The target is a DUF2591 domain-containing protein from Alcanivorax, possibly a single domain of the full protein. The site is a stretch of strands and connecting loops that mixes charged, polar and hydrophobic side chains. All structures and outcomes here were predicted by computation, and none was measured experimentally.

Target sequence: MTKRIAIAELEGVALDWAVAEAEGLERIESQPPLIRHWLDQYGTPMSGTWCPTEDWSQCGPLMDEHLYRIDKPVNGDKCWAQTHDMKTIQGGPNRLIAACRAIVAAQNPSGFVDVPDELVEGE

Starting nanobody: QVQLVESGGGLVQSGDSLRLSCTASGRLKDFELVGWYRQAPGKRRELVADIFLGGSINYADSVKGRFTISRDNTKDTVYLQMNSLKPEDTAVYYCNAFDDEDDGLYWGKGTQVTVSS

Predicted structure:
């Protein structure tokens, strides 16, 4: 079962998942479903937790691939990320969240994603 | 509906100045980020300058020191003063505005700037 969530409100595990989906990572088939672990590009289970919203080493390459720029205006409360095609800007409380939201939004022009119910617990 | 209306483009000679204006239909203060992009023939669109509601400004390296962006919320207008124009500045210039409340990115229709040698 899924819940439709506005991308501007995505955070935590739900946002990490949405980034994995946008990147085309493959889910590991399991019972119960794994929510933070994915297969890499070779079909091998990744050894660590997928968390680009918290981990610069995971998010940095994504920023390089997808983003035209990330700004934190001197007098502003938010960070802003813009995609390479210039069509998408997303904000967040920090650069990682803004970047992740922009990456997801570029592939979801409706402004929403359908997220598995187990992932919508605020973490 | 957001309407962005540009004006001020034209044909000028190298070294001349132009001032572009963009009027935001009575809504300029609703936009977190407003500015100007340009696209030359055969090239990708690029940011020229933009300005946040709080006053923070970005310029492309190629225009720093020559171009100045400003916004006048009482006239709902953003300006781009372009001094010391070069043939390399030839492009269609687009007004752009970002509304934080709906994550909407709005574009004007563009105004042609042509700088002859």
């Amino acid at each position: 079962m899924t819940k439709r969530i506005a991308i501007a409100e995505l955070e935590g595990v739900a946002l990490d998942w949405a980034v994995a989906e946008a990147e085309g990572l493959e889910r590991i088939e399991s019972q119960p479903p794994l929510i933070r672990h994915w297969l890499d590009q070779y079909g091998t289970p990744m050894s660590g937790t997928w968390c680009p919203t918290e981990d610069w080493s995971q998010c940095g390459p994504l920023m390089d691939e997808h983003l035209y720029r990330i700004d934190k205006p001197v007098n502003g409360d938010k960070c802003w990320a813009q995609t390479h095609d210039m069509k998408t800007i997303q904000g967040g409380p920090n650069r990682l969240i803004a970047a992740c939201r922009a990456i997801v939004a570029a592939q979801n022009p409706s402004g929403f994603v359908d997220v598995p119910d187990e992932l919508v617990e605020g973490e | 509906q957001v309407q962005l209306v540009e004006s001020g483009g034209g044909l000028v000679q190298s070294g001349d100045s132009l001032r572009l204006s963009c009027t935001a239909s009575g809504r300029l203060k609703d936009f977190e980020l407003v500015g100007w992009y340009r696209q030359a023939p055969g090239k990708r669109r690029e940011l020229v300058a933009d300005i946040f509601l709080g006053g923070s400004i970005n310029y492309a390296d190629s225009v720093k020191g020559r171009f100045t962006i400003s916004r006048d919320n009482t006239k709902d207008t953003v300006y781009l003063q372009m001094n010391s124009l070069k043939p390399e500045d030839t492009a269609v210039y687009y007004c752009n505005a970002f509304d934080d409340e709906d994550d909407g990115l709005y574009w004007g229709k563009g105004t042609q700037v042509t700088v002859s040698s």

Numbering runs sequentially along each chain, not by an antibody scheme. At the start, the binder's CDR3 lay across target W80 and K87 to Q90, CDR2 met target R69, D71, P73 and W80, and the framework reached target Y68, R69, Q82, H84 and M86. Substitutions always refer to the binder.

E101D shortened an acidic CDR3 side chain that had no steady contact with the target. Predicted affinity was essentially unchanged. The aspartate also found no partner, and the starting design remained the running best.

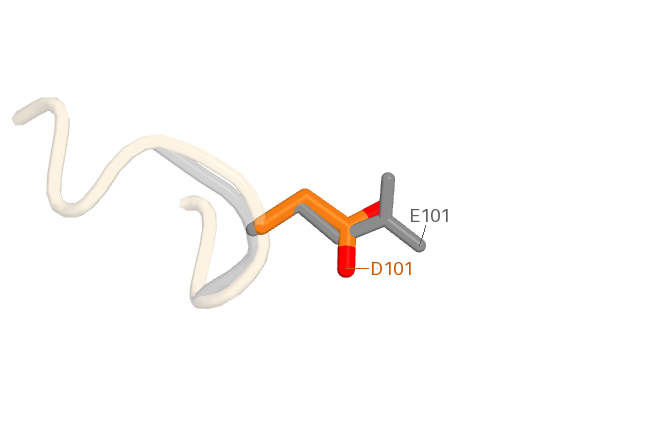
E101D, with no target residue near enough to draw; close-ups show old side chains in gray, new ones in orange and target residues in blue. The close-ups each come from a single predicted structure, whose polar contacts are dashed; some don't hold up in repeat predictions, and the text doesn't count them.

N58D put a negative charge on a CDR2 residue that only grazed target R69 and D71. Predicted affinity fell sharply, and the variant had no reliable pose. A carboxylate near target D71 may have disturbed the local balance of charges.

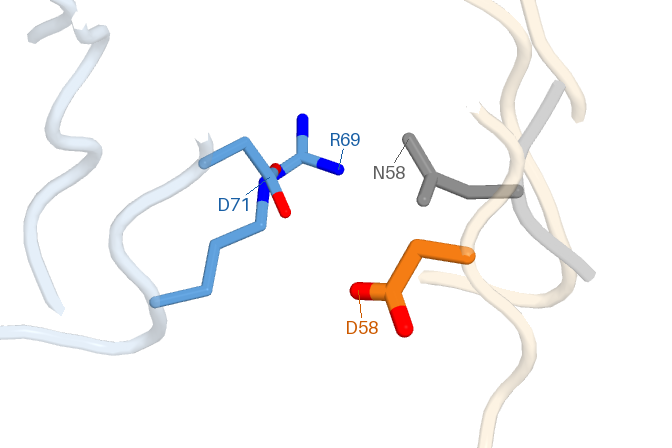
N58D beside target R69 and D71.

S56R/F98W/D103A changed a CDR2 serine resting on target P73, a CDR3 phenylalanine packed against target W80 and I89, and a CDR3 aspartate hydrogen-bonded to target Q90. The modelled interface deteriorated badly. No dependable pose emerged, and the loss could not be assigned to any one substitution.

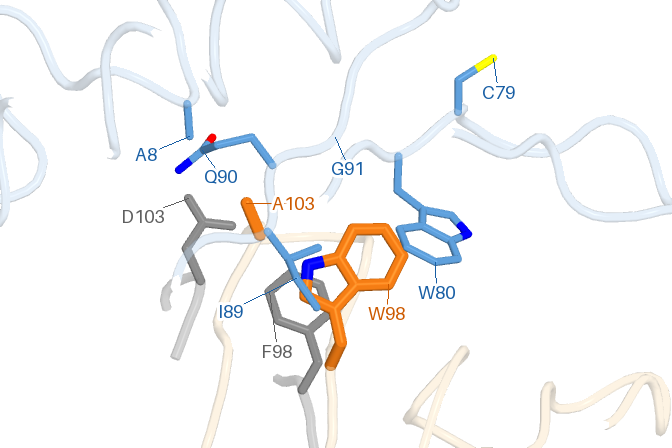
F98W and D103A near target W80, I89 and Q90.

N58R placed a long, positive side chain where asparagine brushed target R69 and D71. Predicted affinity was lower, with an uncertain pose. Since both charges did worse here, a small neutral residue probably sits best beside this oppositely charged pair.

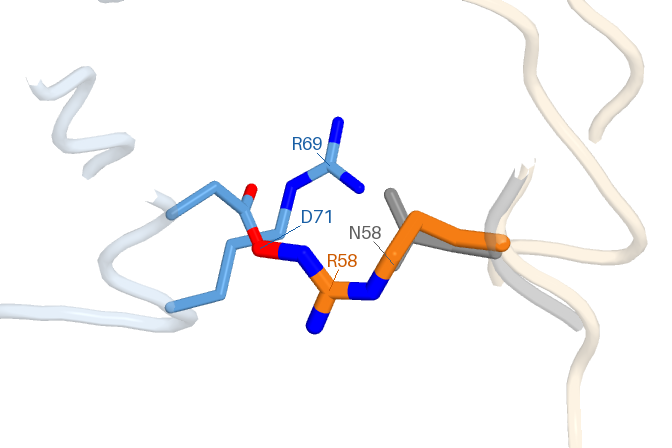
N58R beside target R69 and D71.

S56L swapped the serine against target P73 for a larger, hydrophobic residue. Predicted affinity fell steeply. The binder could not be placed with confidence, perhaps because leucine adds bulk without offering hydrogen bonds to the target loop.

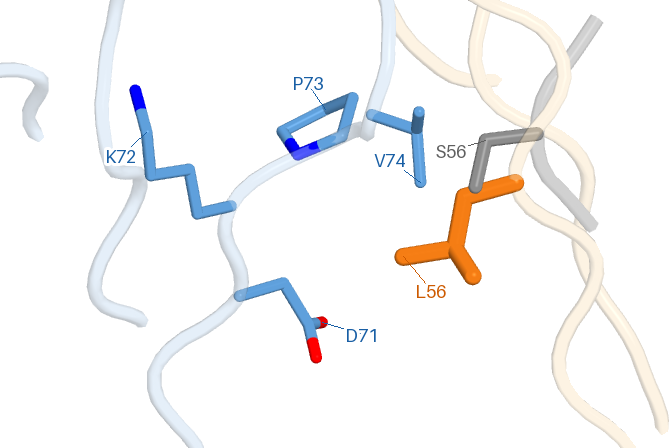
S56L near target D71, K72, P73 and V74.

S56D replaced that same serine on target P73 with a short acid. Predicted affinity rose. The aspartate packed against target P73 and V74 and hydrogen-bonded to the backbone of V74 and N75, as well as to the N75 side chain. A compact hydrogen-bond acceptor apparently suited this loop, and the variant became the running best.

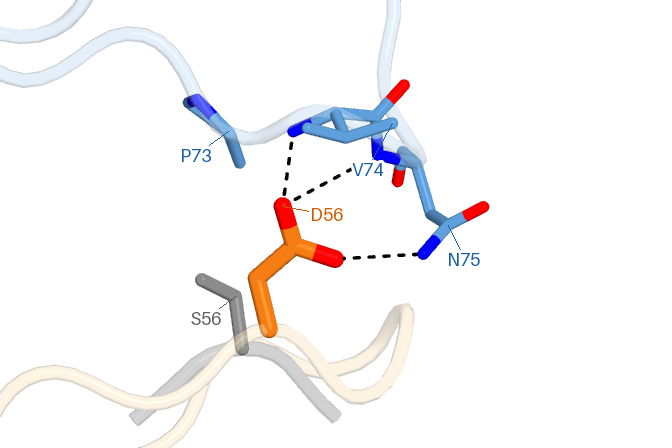
S56D with target P73, V74 and N75.

L105N made a CDR3 leucine that lay on target K87 and I89 polar. The modelled interface deteriorated. The asparagine hydrogen-bonded to the backbone of target M86 and K87, and binder W107 gained packing on M86. However, position 105 left target I89 and binder R44 lost its bond to the target H84 backbone, which may have outweighed the gains.

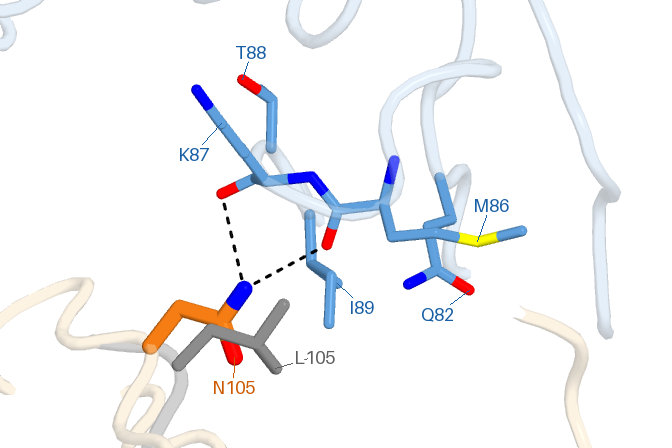
L105N among target M86, K87, T88 and I89.

L53R/D100L/D103N combined changes in CDR2 and CDR3. Binder L53 had no steady contact, D100 formed a salt bridge with target K78 and packed on W80, and D103 hydrogen-bonded to target Q90. Predicted affinity was higher, making this the running best. R53 still had no steady partner, while L100 packed against target P73, K78 and W80. N103 kept the bond to target Q90, added one to the G91 backbone and packed against A8, Q90 and G91. Elsewhere, binder L33 reached target W80, binder E32 moved from W80 toward P73 and the like-charged D71, and binder L47 left target Y68. Broader CDR3 contact plausibly explained the gain, though no substitution was tested alone.

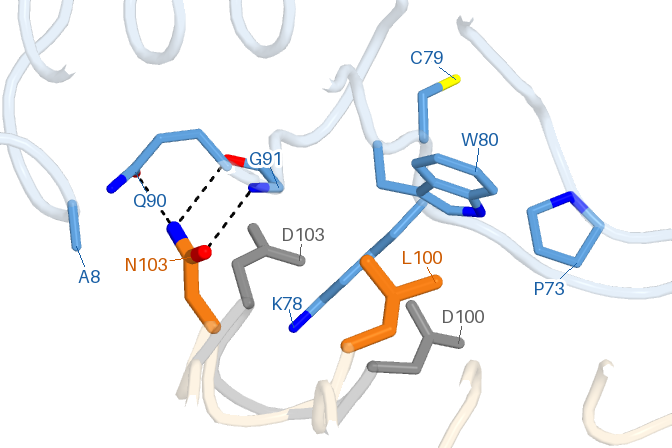
D100L and D103N near target A8, P73, K78, W80, Q90 and G91, with the old binder laid onto the new pose.

L33F/L100I/L105P altered the CDR1 leucine on target W80, the CDR3 leucine on target P73, K78 and W80, and the CDR3 leucine now on target T88 and I89. Predicted affinity was far lower, and no convincing pose formed. Proline could have distorted CDR3, but the other substitutions may also have contributed.

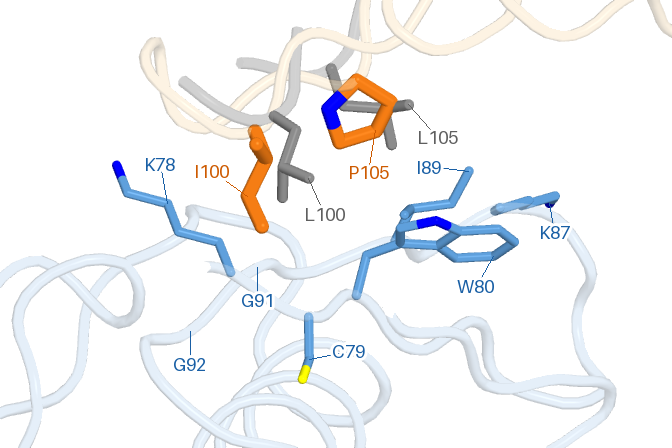
L100I and L105P near target K78, W80, K87 and I89, with the variant laid onto the earlier design's pose.

D50F put an aromatic ring in place of the CDR2 aspartate that formed a salt bridge with target R69. The modelled interface deteriorated severely. The pose shifted, bringing F50 and binder L47 onto target M86, while binder Y37 lost its hydrogen bond to target Q82. The salt bridge had probably helped hold the binder in register.

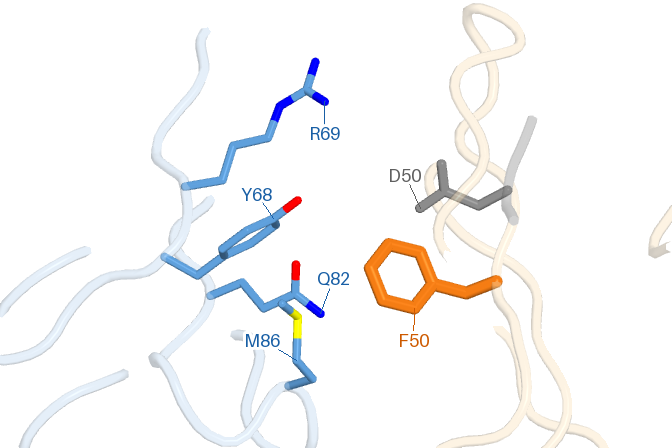
D50F with target Y68, R69, Q82 and M86.

G54D added an acidic side chain to a CDR2 glycine with no lasting target contact. Predicted affinity stayed about level. The aspartate engaged nothing on the target either, and it was not carried forward.

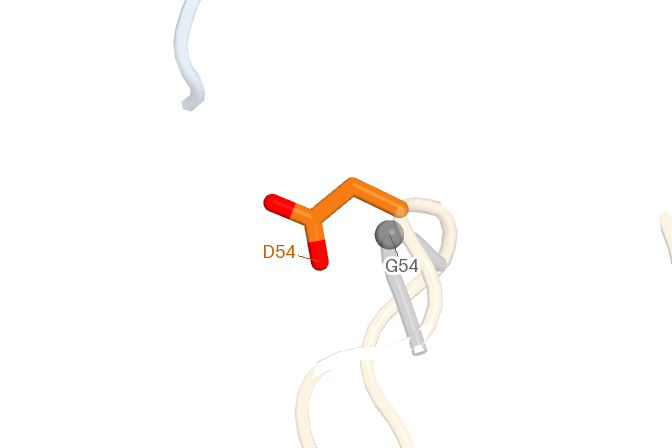
G54D, with no target residue close enough to draw.

E32T/D50V/N103S replaced the CDR1 glutamate near target D71 and P73, the aspartate paired with target R69, and the asparagine against target A8, Q90 and G91. Predicted affinity fell heavily, leaving no trustworthy pose. Any relief of repulsion from target D71 came with removal of the salt bridge and a shorter residue at 103, and these effects could not be separated.

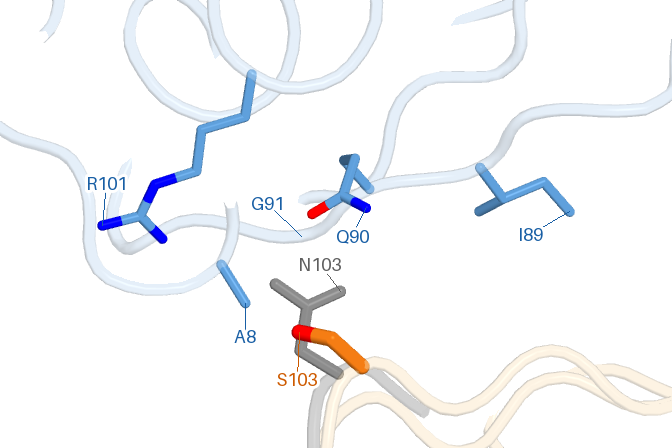
N103S near target A8, I89, Q90, G91 and R101.

L105W enlarged the leucine lying on target T88 and I89. Predicted affinity was much lower. The variant settled into no clear pose, suggesting too little room for an indole along this strand.

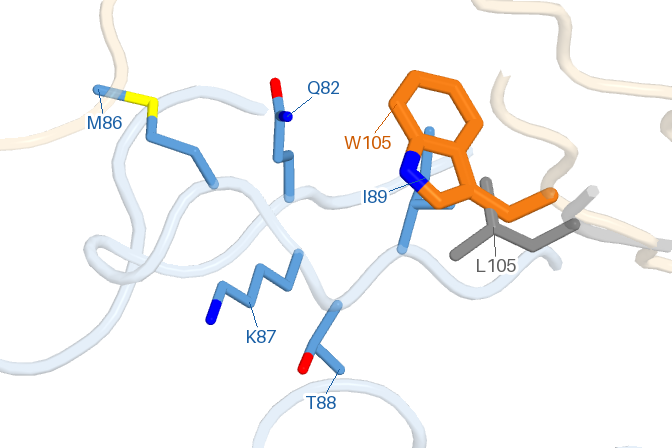
L105W among target M86, K87, T88 and I89.

F98I exchanged the ring packed on target W80 and I89 for a branched aliphatic side chain. The modelled interface deteriorated greatly. Isoleucine touched the same target residues while contacts shifted elsewhere, so contacts alone did not explain the loss. It may have filled the space less well.

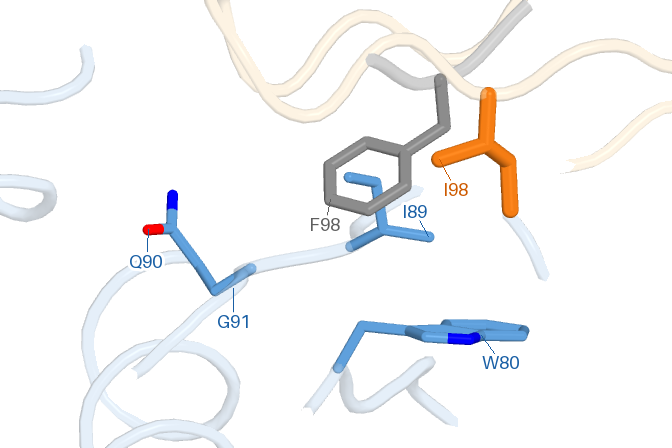
F98I with target W80, I89, Q90 and G91.

N103F substituted a bulky ring for the amide hydrogen-bonded to target Q90 and the G91 backbone. Predicted affinity fell a long way, and the pose was unresolved. Phenylalanine cannot make those side-chain bonds and may have crowded target A8.

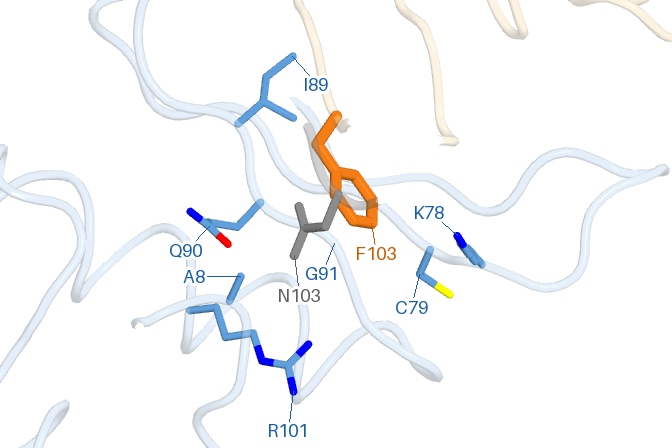
N103F near target A8, Q90, G91 and R101.

F98L put leucine in place of the phenylalanine on target W80 and I89. Predicted affinity was far lower. Leucine still reached both, although binder L33 lost its packing on target W80. Together with F98I, this suggested that the site prefers a broad, flat ring to hydrophobicity alone.

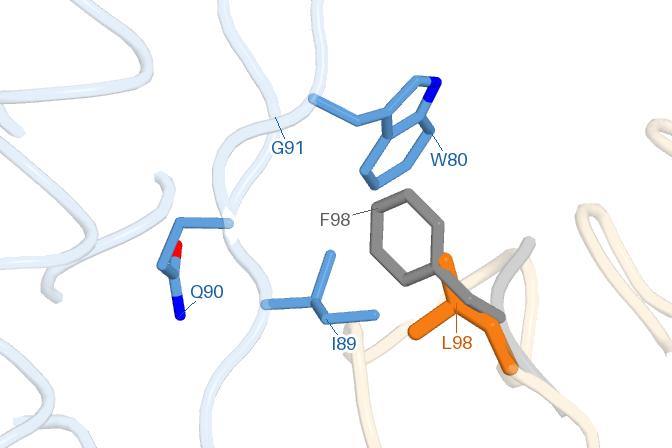
F98L with target W80, I89, Q90 and G91.

F98Y/L100E/L105S added polarity across CDR3, at residues that packed on target W80 and I89, on P73, K78 and W80, and on T88 and I89, respectively. The modelled interface deteriorated substantially. In a shifted pose, Y98 hydrogen-bonded to the target I89 backbone, E100 formed a salt bridge with target K78, and S105 touched target K87. Position 100 left target P73 and position 105 left I89, so the polar gains may not have repaid the lost packing, though no single cause was isolated.

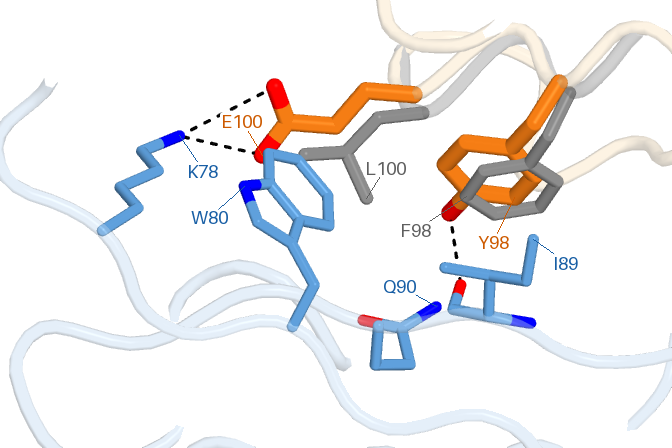
F98Y and L100E with target K78, W80, I89 and Q90, with the old binder laid onto the new pose.

N96G removed a side chain at the base of CDR3 that only skimmed target I89. Predicted affinity fell sharply. Glycine made no steady contact, and binder E101 lost a salt bridge it had by now formed with target K78. The asparagine may have supported the shape of the loop, which glycine would loosen.

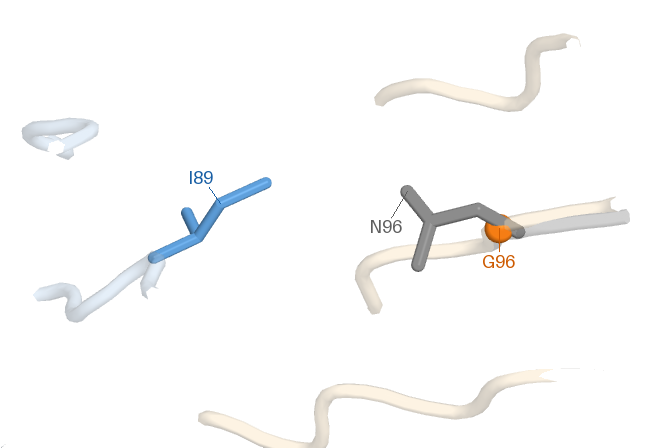
N96G beside target I89.

L105N was tried again, now on the background containing L53R/D100L/D103N, where the leucine packed on target T88 and I89. Predicted affinity rose, and the variant became the running best. This time the asparagine kept its packing on target I89 while hydrogen-bonding to the K87 backbone. Binder W107 also bonded to that backbone, and binder F98 gained contact with target Q90. The earlier substitutions had probably reseated CDR3 so that the amide could bond without giving up I89.

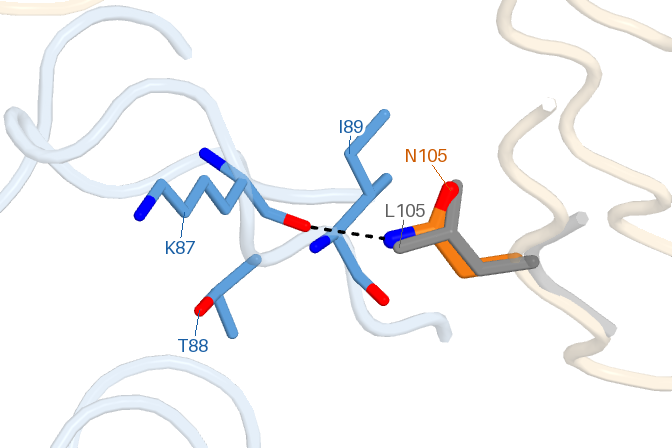
L105N with target K87, T88 and I89.

The best design overall was L53R/S56D/D100L/D103N/L105N, with a confidently modelled interface and far higher predicted affinity than the start.

Final sequence: QVQLVESGGGLVQSGDSLRLSCTASGRLKDFELVGWYRQAPGKRRELVADIFRGGDINYADSVKGRFTISRDNTKDTVYLQMNSLKPEDTAVYYCNAFDLEDNGNYWGKGTQVTVSS

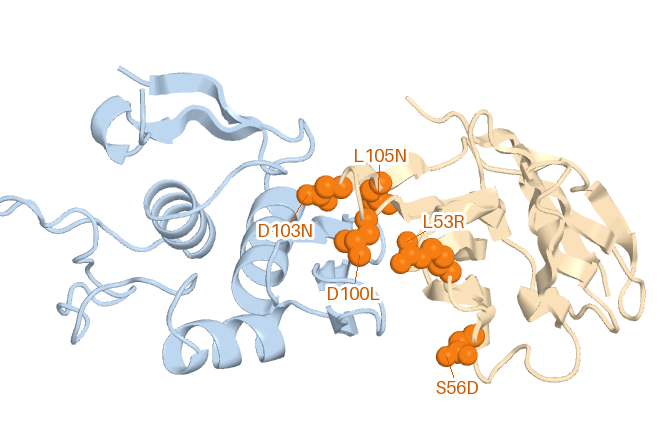
The whole final complex, with the target in pale blue, the binder in pale orange and side chains that differ from the start as orange spheres.

The predictions favored a hydrophobic core on target W80 and I89, built around phenylalanine at binder 98, with L33, F52 and L100 also covering W80. Around it they favored polar anchors: binder D50 paired with target R69, binder Y37 bonded to target R69 and Q82, and binder E101 paired with target K78, although aspartate at 101 had been neutral early on. Compact amides suited the exposed target backbone, with binder N103 at target A8, Q90 and G91 and binder N105 at target K87. The latter helped only after the substitutions at 53, 100 and 103, which were supported only as a group. Aspartate was favored at binder 56, though its contacts with the target P73 loop did not persist in the final model.

The predictions disfavored aliphatic replacements at binder 98, loss of the acid at 50, large aromatics at 103 or 105, leucine at 56, either charge at 58 and glycine at 96. The results at 58 and 96 showed that even residues with very little target contact could matter to predicted affinity.